Engineer: What surface of the target does this nanobody cover?

Analyst: Mainly neighbouring strands of a nuclear transport factor 2 family protein from Chloroflexota, with a mix of aromatic, polar and acidic side chains. All structures and binding outcomes here are computed, not measured.

Engineer: The target is: MDYLQQVNMVEDYLKSLNNFDLDQYLLLFTPDCVVNDPYGSAEFRGENGQRKFFTGMTETWHFFEMRTDSVYPGGNDRLAVRWSVSGTAKNAKTAEFSGISVFQFAGDKISRLDAYWHLGNMLAQIRE

The starting nanobody, numbered sequentially along its chain, is: EVQLVESGGGLVQAGGSLRLSCVASGISLAGRILAWYRQPPGNERDWVATIGPTNSRYADSVKGRFTVSRDNAKNTLYLQMNSLEPEDTATYYCWDYRLNIWGQGTLVTVSS

In silico complex, binder last:
Amino acid sequence: MDYLQQVNMVEDYLKSLNNFDLDQYLLLFTPDCVVNDPYGSAEFRGENGQRKFFTGMTETWHFFEMRTDSVYPGGNDRLAVRWSVSGTAKNAKTAEFSGISVFQFAGDKISRLDAYWHLGNMLAQIRE
Amino acid sequence: EVQLVESGGGLVQAGGSLRLSCVASGISLAGRILAWYRQPPGNERDWVATIGPTNSRYADSVKGRFTVSRDNAKNTLYLQMNSLEPEDTATYYCWDYRLNIWGQGTLVTVSS
Repeated sequence: MDYLQQVNMVEDYLKSLNNFDLDQYLLLFTPDCVVNDPYGSAEFRGENGQRKFFTGMTETWHFFEMRTDSVYPGGNDRLAVRWSVSGTAKNAKTAEFSGISVFQFAGDKISRLDAYWHLGNMLAQIRE
Repeated sequence: EVQLVESGGGLVQAGGSLRLSCVASGISLAGRILAWYRQPPGNERDWVATIGPTNSRYADSVKGRFTVSRDNAKNTLYLQMNSLEPEDTATYYCWDYRLNIWGQGTLVTVSS
């Protein structure tokens, strides 16, 4: 997968989250994909893992907009992305947060995603 | 001073349509995250729809019936409400994400 194809895959990932489109989201991953989001706190493996991640999205947010701030190539098989999120939680509180994700690719799919961001800082913004 | 002012509410029969407007002063609505909420009589304020720079989102209860849009030239946020049901009866508020400000509301009553 070349750099432009990798960038397009990341854009499809963001679009699936921003539209809350589970079917599109699931199509992006290898069957044995591992998502660490955030790394060191939450790990989501395989299709069941990706469904659990997506359930967390729908249970937290009324509105979620993730956007790419910067993209950095990582050879033939990975891409580093700095991103930002603007979100409205179900309790109407808002959160602004950002992070870095490293995407690994196998064939035409995501095989690993390691996201680095401050979960506690996000939770403090939407806590009642 | 920044203000959001809703209008277009009223009495409508079930199956009918209304378009609500939210006119902004003191800010430009272009590119902003904006939302419609509603408060049914005797109940808490419920989320209806949000429009962002690139996407719009809708509560499940209004999907396919309501459309949020904005007109930058008129500095106005709209909510087109079709196939109205008695359960849509509420005071409707517009809301700005960045400033966390609300309009005064416009009452929609849907009769059976």

Where do they meet?

Analyst: In CDR2, Thr50 and Arg57 lie against target Phe63, as does Ile33 of CDR1, and Pro53 meets target Glu65. In CDR3, Trp95 and Tyr97 cover target Thr94. Framework Trp47 and Tyr37 rest on target His62 and Ala92, respectively.

Engineer: Tell me if p.Arg57Lys in the nanobody compromises binding.

Analyst: Yes, severely, in the prediction. Arg57 lies against target Phe20 and Phe63 and hydrogen-bonds to the His62 backbone. Lysine keeps the charge but lacks the flat guanidinium group, and the mutant has no reliable placement.

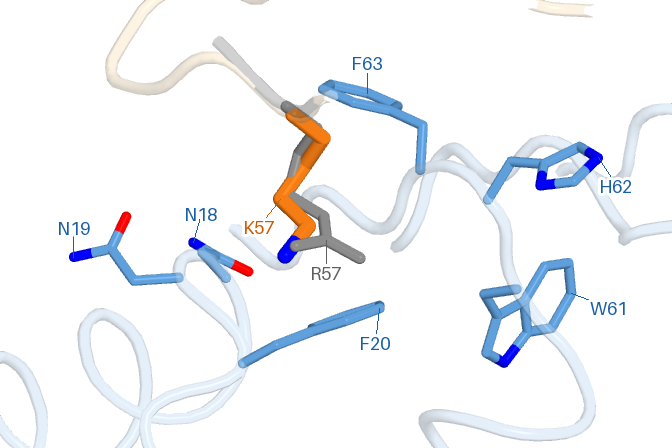
The p.Arg57Lys site near target Phe20, His62 and Phe63, with the old side chain gray, the new one orange and target residues blue. Dashes in these pictures mark polar contacts in a single prediction; the text follows the consensus of the predictions, so the two can differ.

Engineer: Can p.Gly52Arg out-bind the current lead?

Analyst: No, it is predicted to fall far short. Gly52 in CDR2 only grazes target Phe63. No dependable complex emerges with arginine, perhaps because the loop has no room for it.

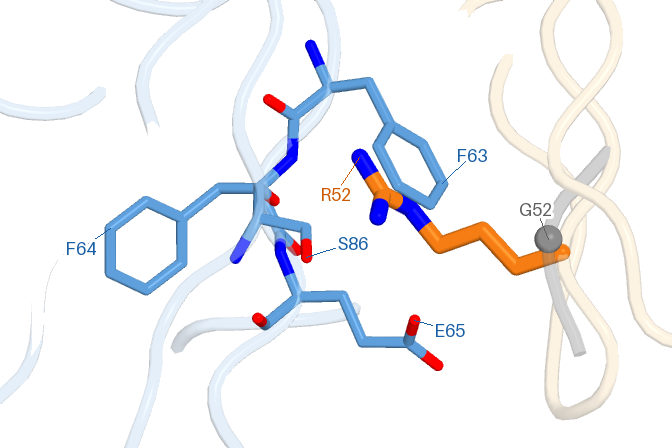
The p.Gly52Arg mutant laid onto the earlier pose, near target Phe63 and Glu65.

Engineer: Is p.Asn55Gln + p.Trp95Asp better, worse or the same?

Analyst: Much worse, as modelled. Asn55 in CDR2 brushes target Asn18, Asn19 and Phe63, while Trp95 covers Thr94. Replacing that large ring with a small acid could be costly, but the mutant's position is uncertain and neither mutation is isolated.

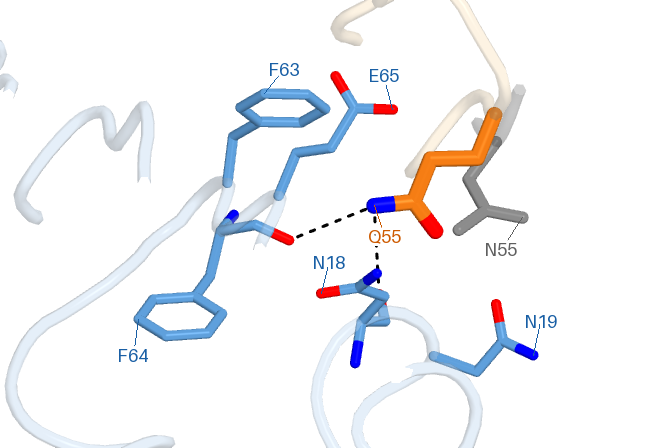
The p.Asn55Gln site beside target Asn18, Asn19 and Phe63.

Engineer: Should I prioritize p.Arg57Tyr + p.Tyr97Ala?

Analyst: No, predicted binding falls sharply. Tyr97 rests on target Ser86, Thr94 and Glu96 and hydrogen-bonds to Glu96 and the Ala95 backbone. Alanine removes that ring while Arg57 is also replaced, and no convincing pose remains.

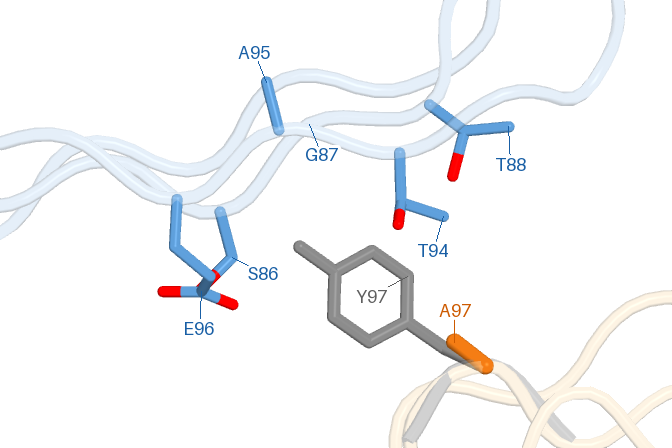
The p.Tyr97Ala site laid onto the earlier pose, near target Ser86, Thr94 and Glu96.

Engineer: Would ordering p.Gly52Tyr + p.Arg57Phe give me a better binder?

Analyst: No, expect a far worse one. Both mutations put rings near target Phe63. Aromatic stacking is conceivable, but no trustworthy complex appears, possibly because of crowding.

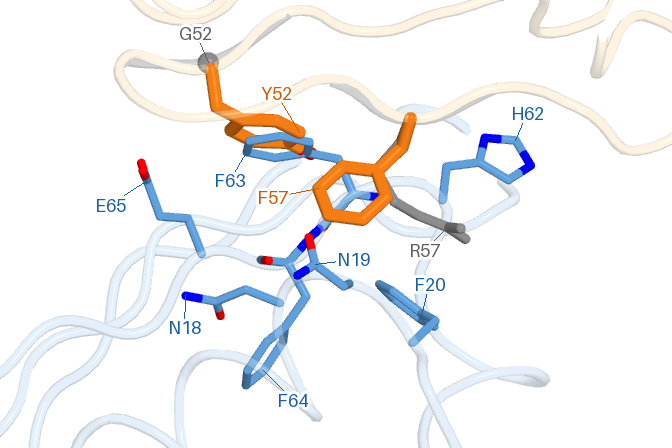
The p.Gly52Tyr + p.Arg57Phe mutant laid onto the earlier pose, near target Phe20 and Phe63.

Engineer: Does p.Thr50Ile + p.Thr54Tyr compromise binding?

Analyst: Yes, heavily, by the prediction. Thr50 sits against target Phe63, and Thr54 in CDR2 skims Glu65. Both replacements are larger, but without a settled pose the contacts cannot say which hurts.

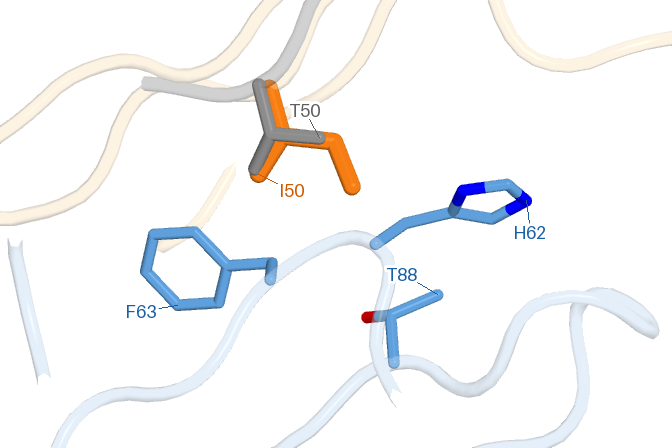
The p.Thr50Ile site near target His62, Phe63 and Thr88.

Engineer: Can p.Pro53Ile + p.Tyr97Phe beat the current lead?

Analyst: Yes, it is predicted to, and it becomes the current lead. Pro53 simply rested on target Glu65. Ile53 makes a backbone hydrogen bond to it and leans on target Arg67, and nanobody residues 54 and 55 gain backbone bonds to Glu65 too. Removing proline frees a backbone NH and may let the loop align with the strand. Phe97 gives up tyrosine's hydrogen bonds but keeps its packing and adds target Gly87. The credit cannot be divided.

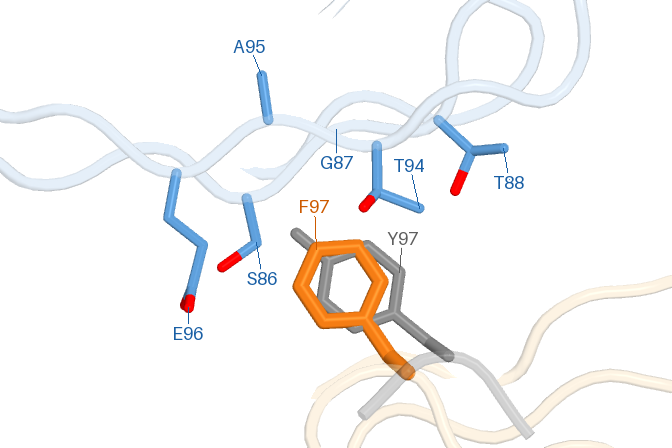
The p.Tyr97Phe site against target Ser86, Gly87, Thr94 and Glu96.

Engineer: On this background, is p.Arg57Lys better, worse or the same?

Analyst: Worse, in the prediction. Lysine still reaches target Phe20 but loses arginine's contact with Phe63 and its bond to the His62 backbone. Positive charge alone apparently cannot reproduce those interactions.

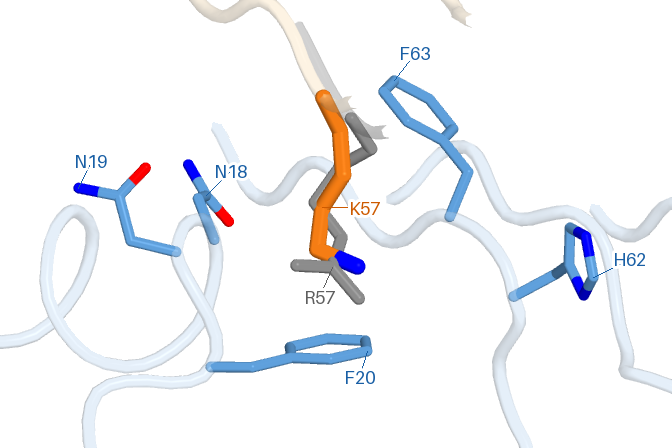
The p.Arg57Lys site near target Phe20, His62 and Phe63.

Engineer: Should I put p.Asn55Leu + p.Phe97Gln high on my list?

Analyst: No, computed binding drops steeply. Asn55 now hydrogen-bonds to the target Asn18 backbone, which a leucine side chain cannot do, and glutamine removes the ring over target Gly87. Either loss might explain why the mutant finds no reliable position.

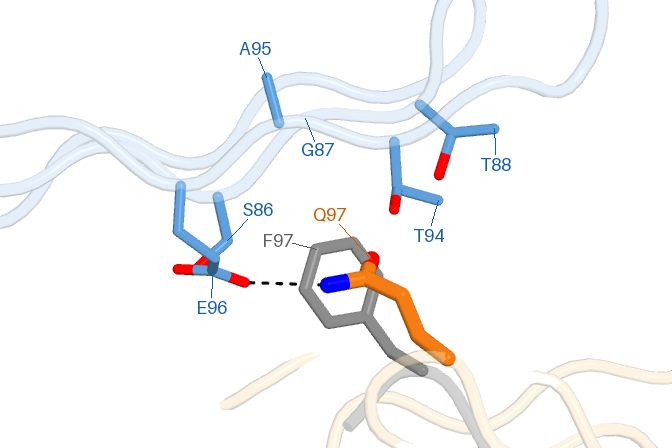
The p.Phe97Gln site near target Ser86, Gly87, Thr94 and Glu96.

Engineer: Would p.Thr54Ile + p.Arg57Gly give me a better binder?

Analyst: Yes, a better one is predicted, and both mutations carry forward. Ile54 loses threonine's side-chain hydrogen bond to target Glu65, keeps the backbone bond, and nestles against Glu65 and Arg67. Their carbon stems can offer a nonpolar surface despite the charged tips. Gly57 surrenders arginine's contacts and only brushes target Phe63, which nanobody Ile33 also stops pressing against. Arg57 is thus dispensable here, though glycine itself may not be helping.

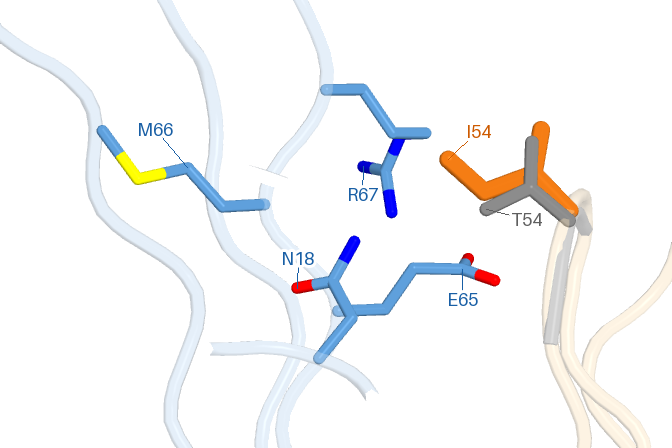
The p.Thr54Ile site beside target Glu65 and Arg67.

Engineer: Tell me whether p.Asn55Thr compromises binding.

Analyst: It doesn't; it strengthens predicted binding and gives us a new current lead. Thr55 exchanges asparagine's bond to the target Asn18 backbone for one to Asn19, retains the backbone bond to Glu65, and adds packing against Phe63 and Glu65. Its hydroxyl and methyl probably suit this boundary between polar and nonpolar surface. Nanobody Phe97 also settles onto target Gly87.

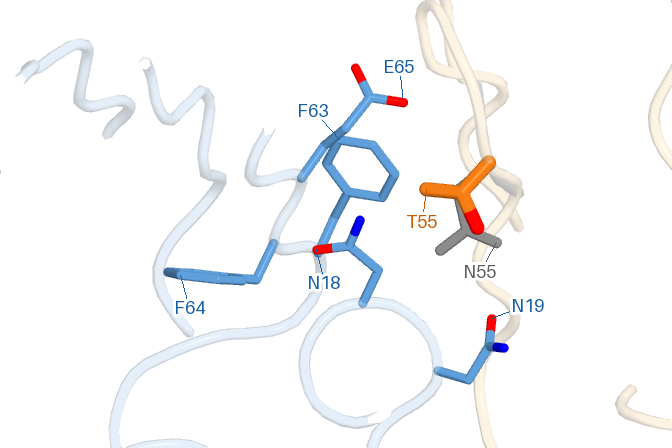
The p.Asn55Thr site among target Asn18, Asn19, Phe63 and Glu65.

Engineer: Can p.Trp95Glu out-bind that design?

Analyst: No, it falls far short in the prediction. Trp95 covers target Thr94, whereas glutamate makes no lasting contact. This single mutation suggests that the broad ring matters, although a new negative charge near an acidic target surface may also hurt.

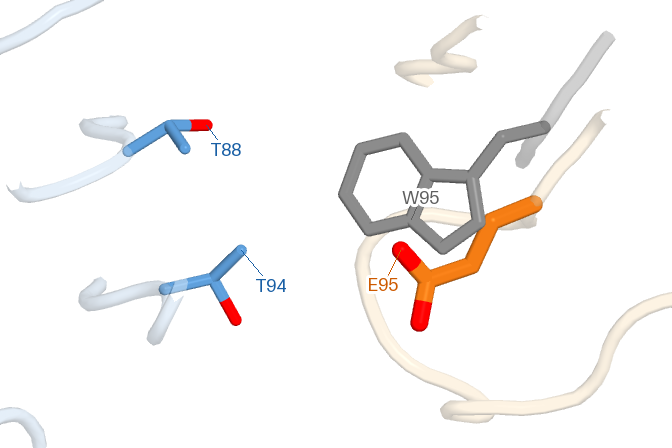
The p.Trp95Glu site near target Thr88 and Thr94.

Engineer: Is p.Phe97Ser + p.Arg98Asn better, worse or the same?

Analyst: Far worse, as computed. Phe97 spans target Ser86, Gly87, Thr94 and Glu96, while serine scarcely reaches Thr94. Arg98 in CDR3 forms a salt bridge with target Glu96, and asparagine holds no steady contact. Packing and charge pairing disappear together, so their shares are unknown.

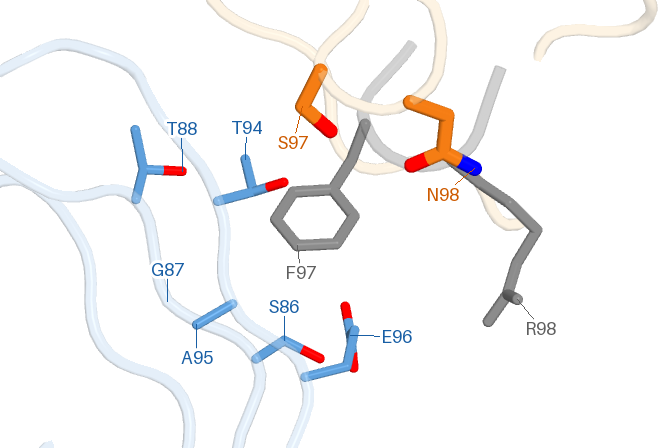
The p.Phe97Ser + p.Arg98Asn sites near target Gly87, Thr94 and Glu96.

Engineer: Should I prioritize p.Ile33Phe + p.Gly57Trp?

Analyst: No, expected binding falls a long way. Ile33 lightly touches target Phe63, Glu65 and Ser86, and Gly57 grazes Phe63. The rings yield no credible complex, so light contact may not mean there is space to fill.

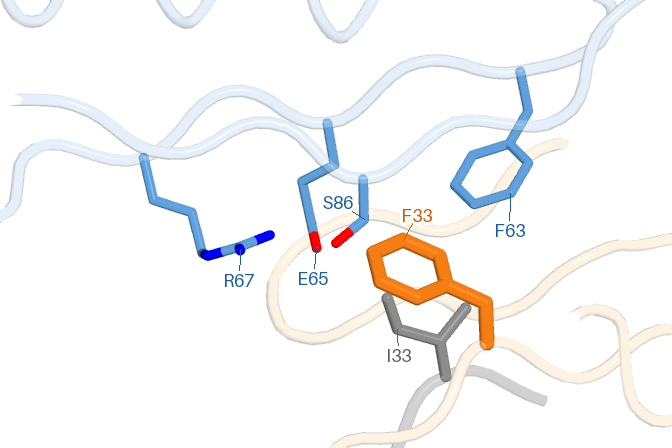
The p.Ile33Phe site near target Phe63, Glu65 and Ser86.

Engineer: Would ordering p.Gly52Lys + p.Trp95Leu get me a better binder?

Analyst: No, a much worse one is predicted. Lysine adds a long chain where Gly52 skirts target Phe63 and Glu65, and leucine shrinks the side chain over Thr94. The pose is too uncertain to separate their effects.

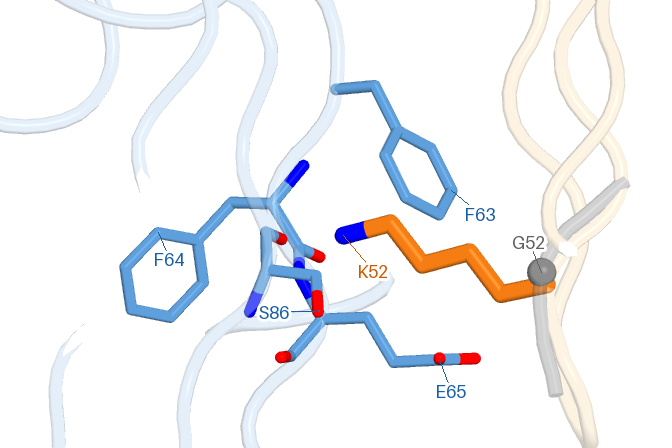
The p.Gly52Lys site laid onto the earlier pose, near target Phe63 and Glu65.

Engineer: Does p.Ile53Phe + p.Phe97Leu compromise binding?

Analyst: Yes, greatly, in the model. Phe53 preserves the backbone bond to target Glu65 and the contact with Arg67, and adds packing on Glu65. Leu97 keeps target Thr94 and Glu96 but loses Ser86 and Gly87. That points tentatively to position 97, where a flat ring may fit better than a branched chain.

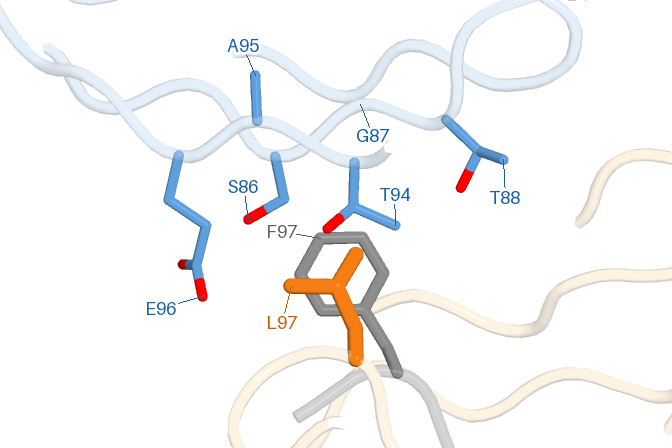
The p.Phe97Leu site against target Ser86, Gly87, Thr94 and Glu96.

Engineer: Can p.Gly52Lys alone out-bind the current lead?

Analyst: No, it is predicted to trail badly, with no dependable placement. Target Glu65 lies close to Gly52, but lysine gains nothing evident from the opposite charge. Together with the arginine and tyrosine mutants, this suggests tight space or a loop shape that needs glycine.

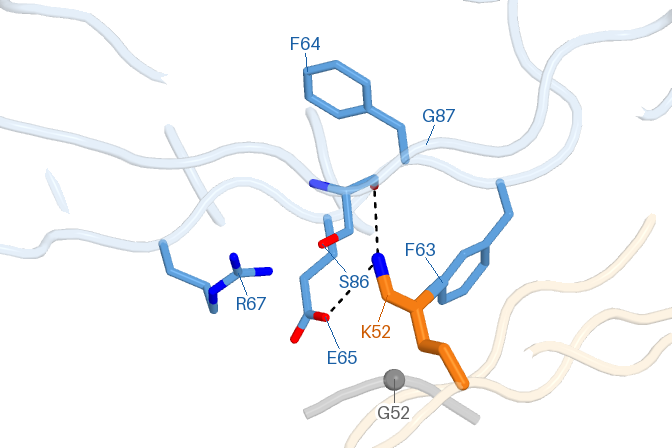
The p.Gly52Lys site near target Phe63, Glu65 and Ser86.

Engineer: Is p.Thr50Gly + p.Phe97Tyr better, worse or the same?

Analyst: Much worse, by prediction. Gly50 largely loses threonine's contact with target Phe63. Tyr97 regains hydrogen bonds to target Glu96 and the Ala95 backbone but leaves Ser86 and Gly87. Nanobody Ile33 returns to target Phe63, and Thr55 adds a bond to Glu65. The extra bonds apparently fail to offset the lost packing, though neither mutation can be singled out.

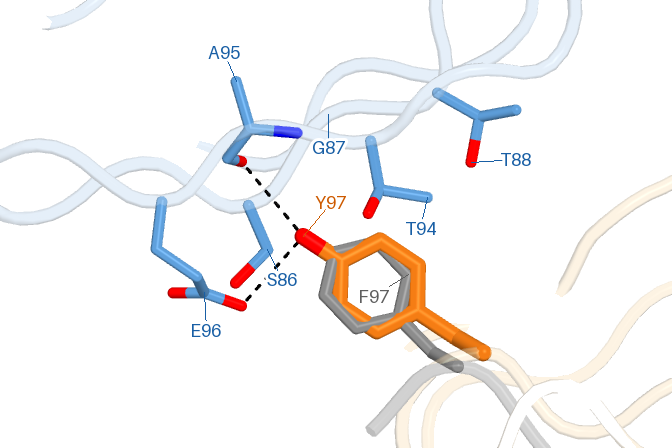
The p.Phe97Tyr site near target Ser86, Gly87, Ala95 and Glu96.

Engineer: Which design is best overall?

Analyst: The one carrying p.Pro53Ile + p.Thr54Ile + p.Asn55Thr + p.Arg57Gly + p.Tyr97Phe. It is predicted to bind far better than the start, with a confidently modelled interface.

Its sequence is: EVQLVESGGGLVQAGGSLRLSCVASGISLAGRILAWYRQPPGNERDWVATIGIITSGYADSVKGRFTVSRDNAKNTLYLQMNSLEPEDTATYYCWDFRLNIWGQGTLVTVSS

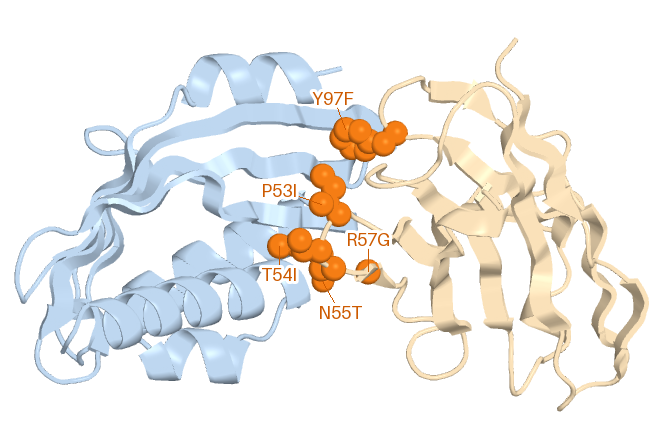
The whole final complex, with the target pale blue, the nanobody pale orange and side chains differing from the start as orange spheres.

Engineer: What does this target want from a binder?

Analyst: The predictions favor a CDR2 whose backbone at 53 to 55 hydrogen-bonds to target Glu65. Isoleucines at 53 and 54 cover target Arg67, and a small, partly polar threonine at 55 links target Asn19 and Phe63. Thr50 rests on target Phe63 and Trp47 on His62, though Trp47 is never varied.

In CDR3, they favor aromatic rings, with Trp95 over target Thr94 and Phe97 across Ser86, Gly87, Thr94 and Glu96, plus a positive Arg98 paired with Glu96.

They favor keeping glycine at 52 and avoiding an acid at 95 or lysine at 57. On evidence from paired mutations only, they also disfavor rings at 33 and 57, replacing Thr50, and nonaromatic residues at 97.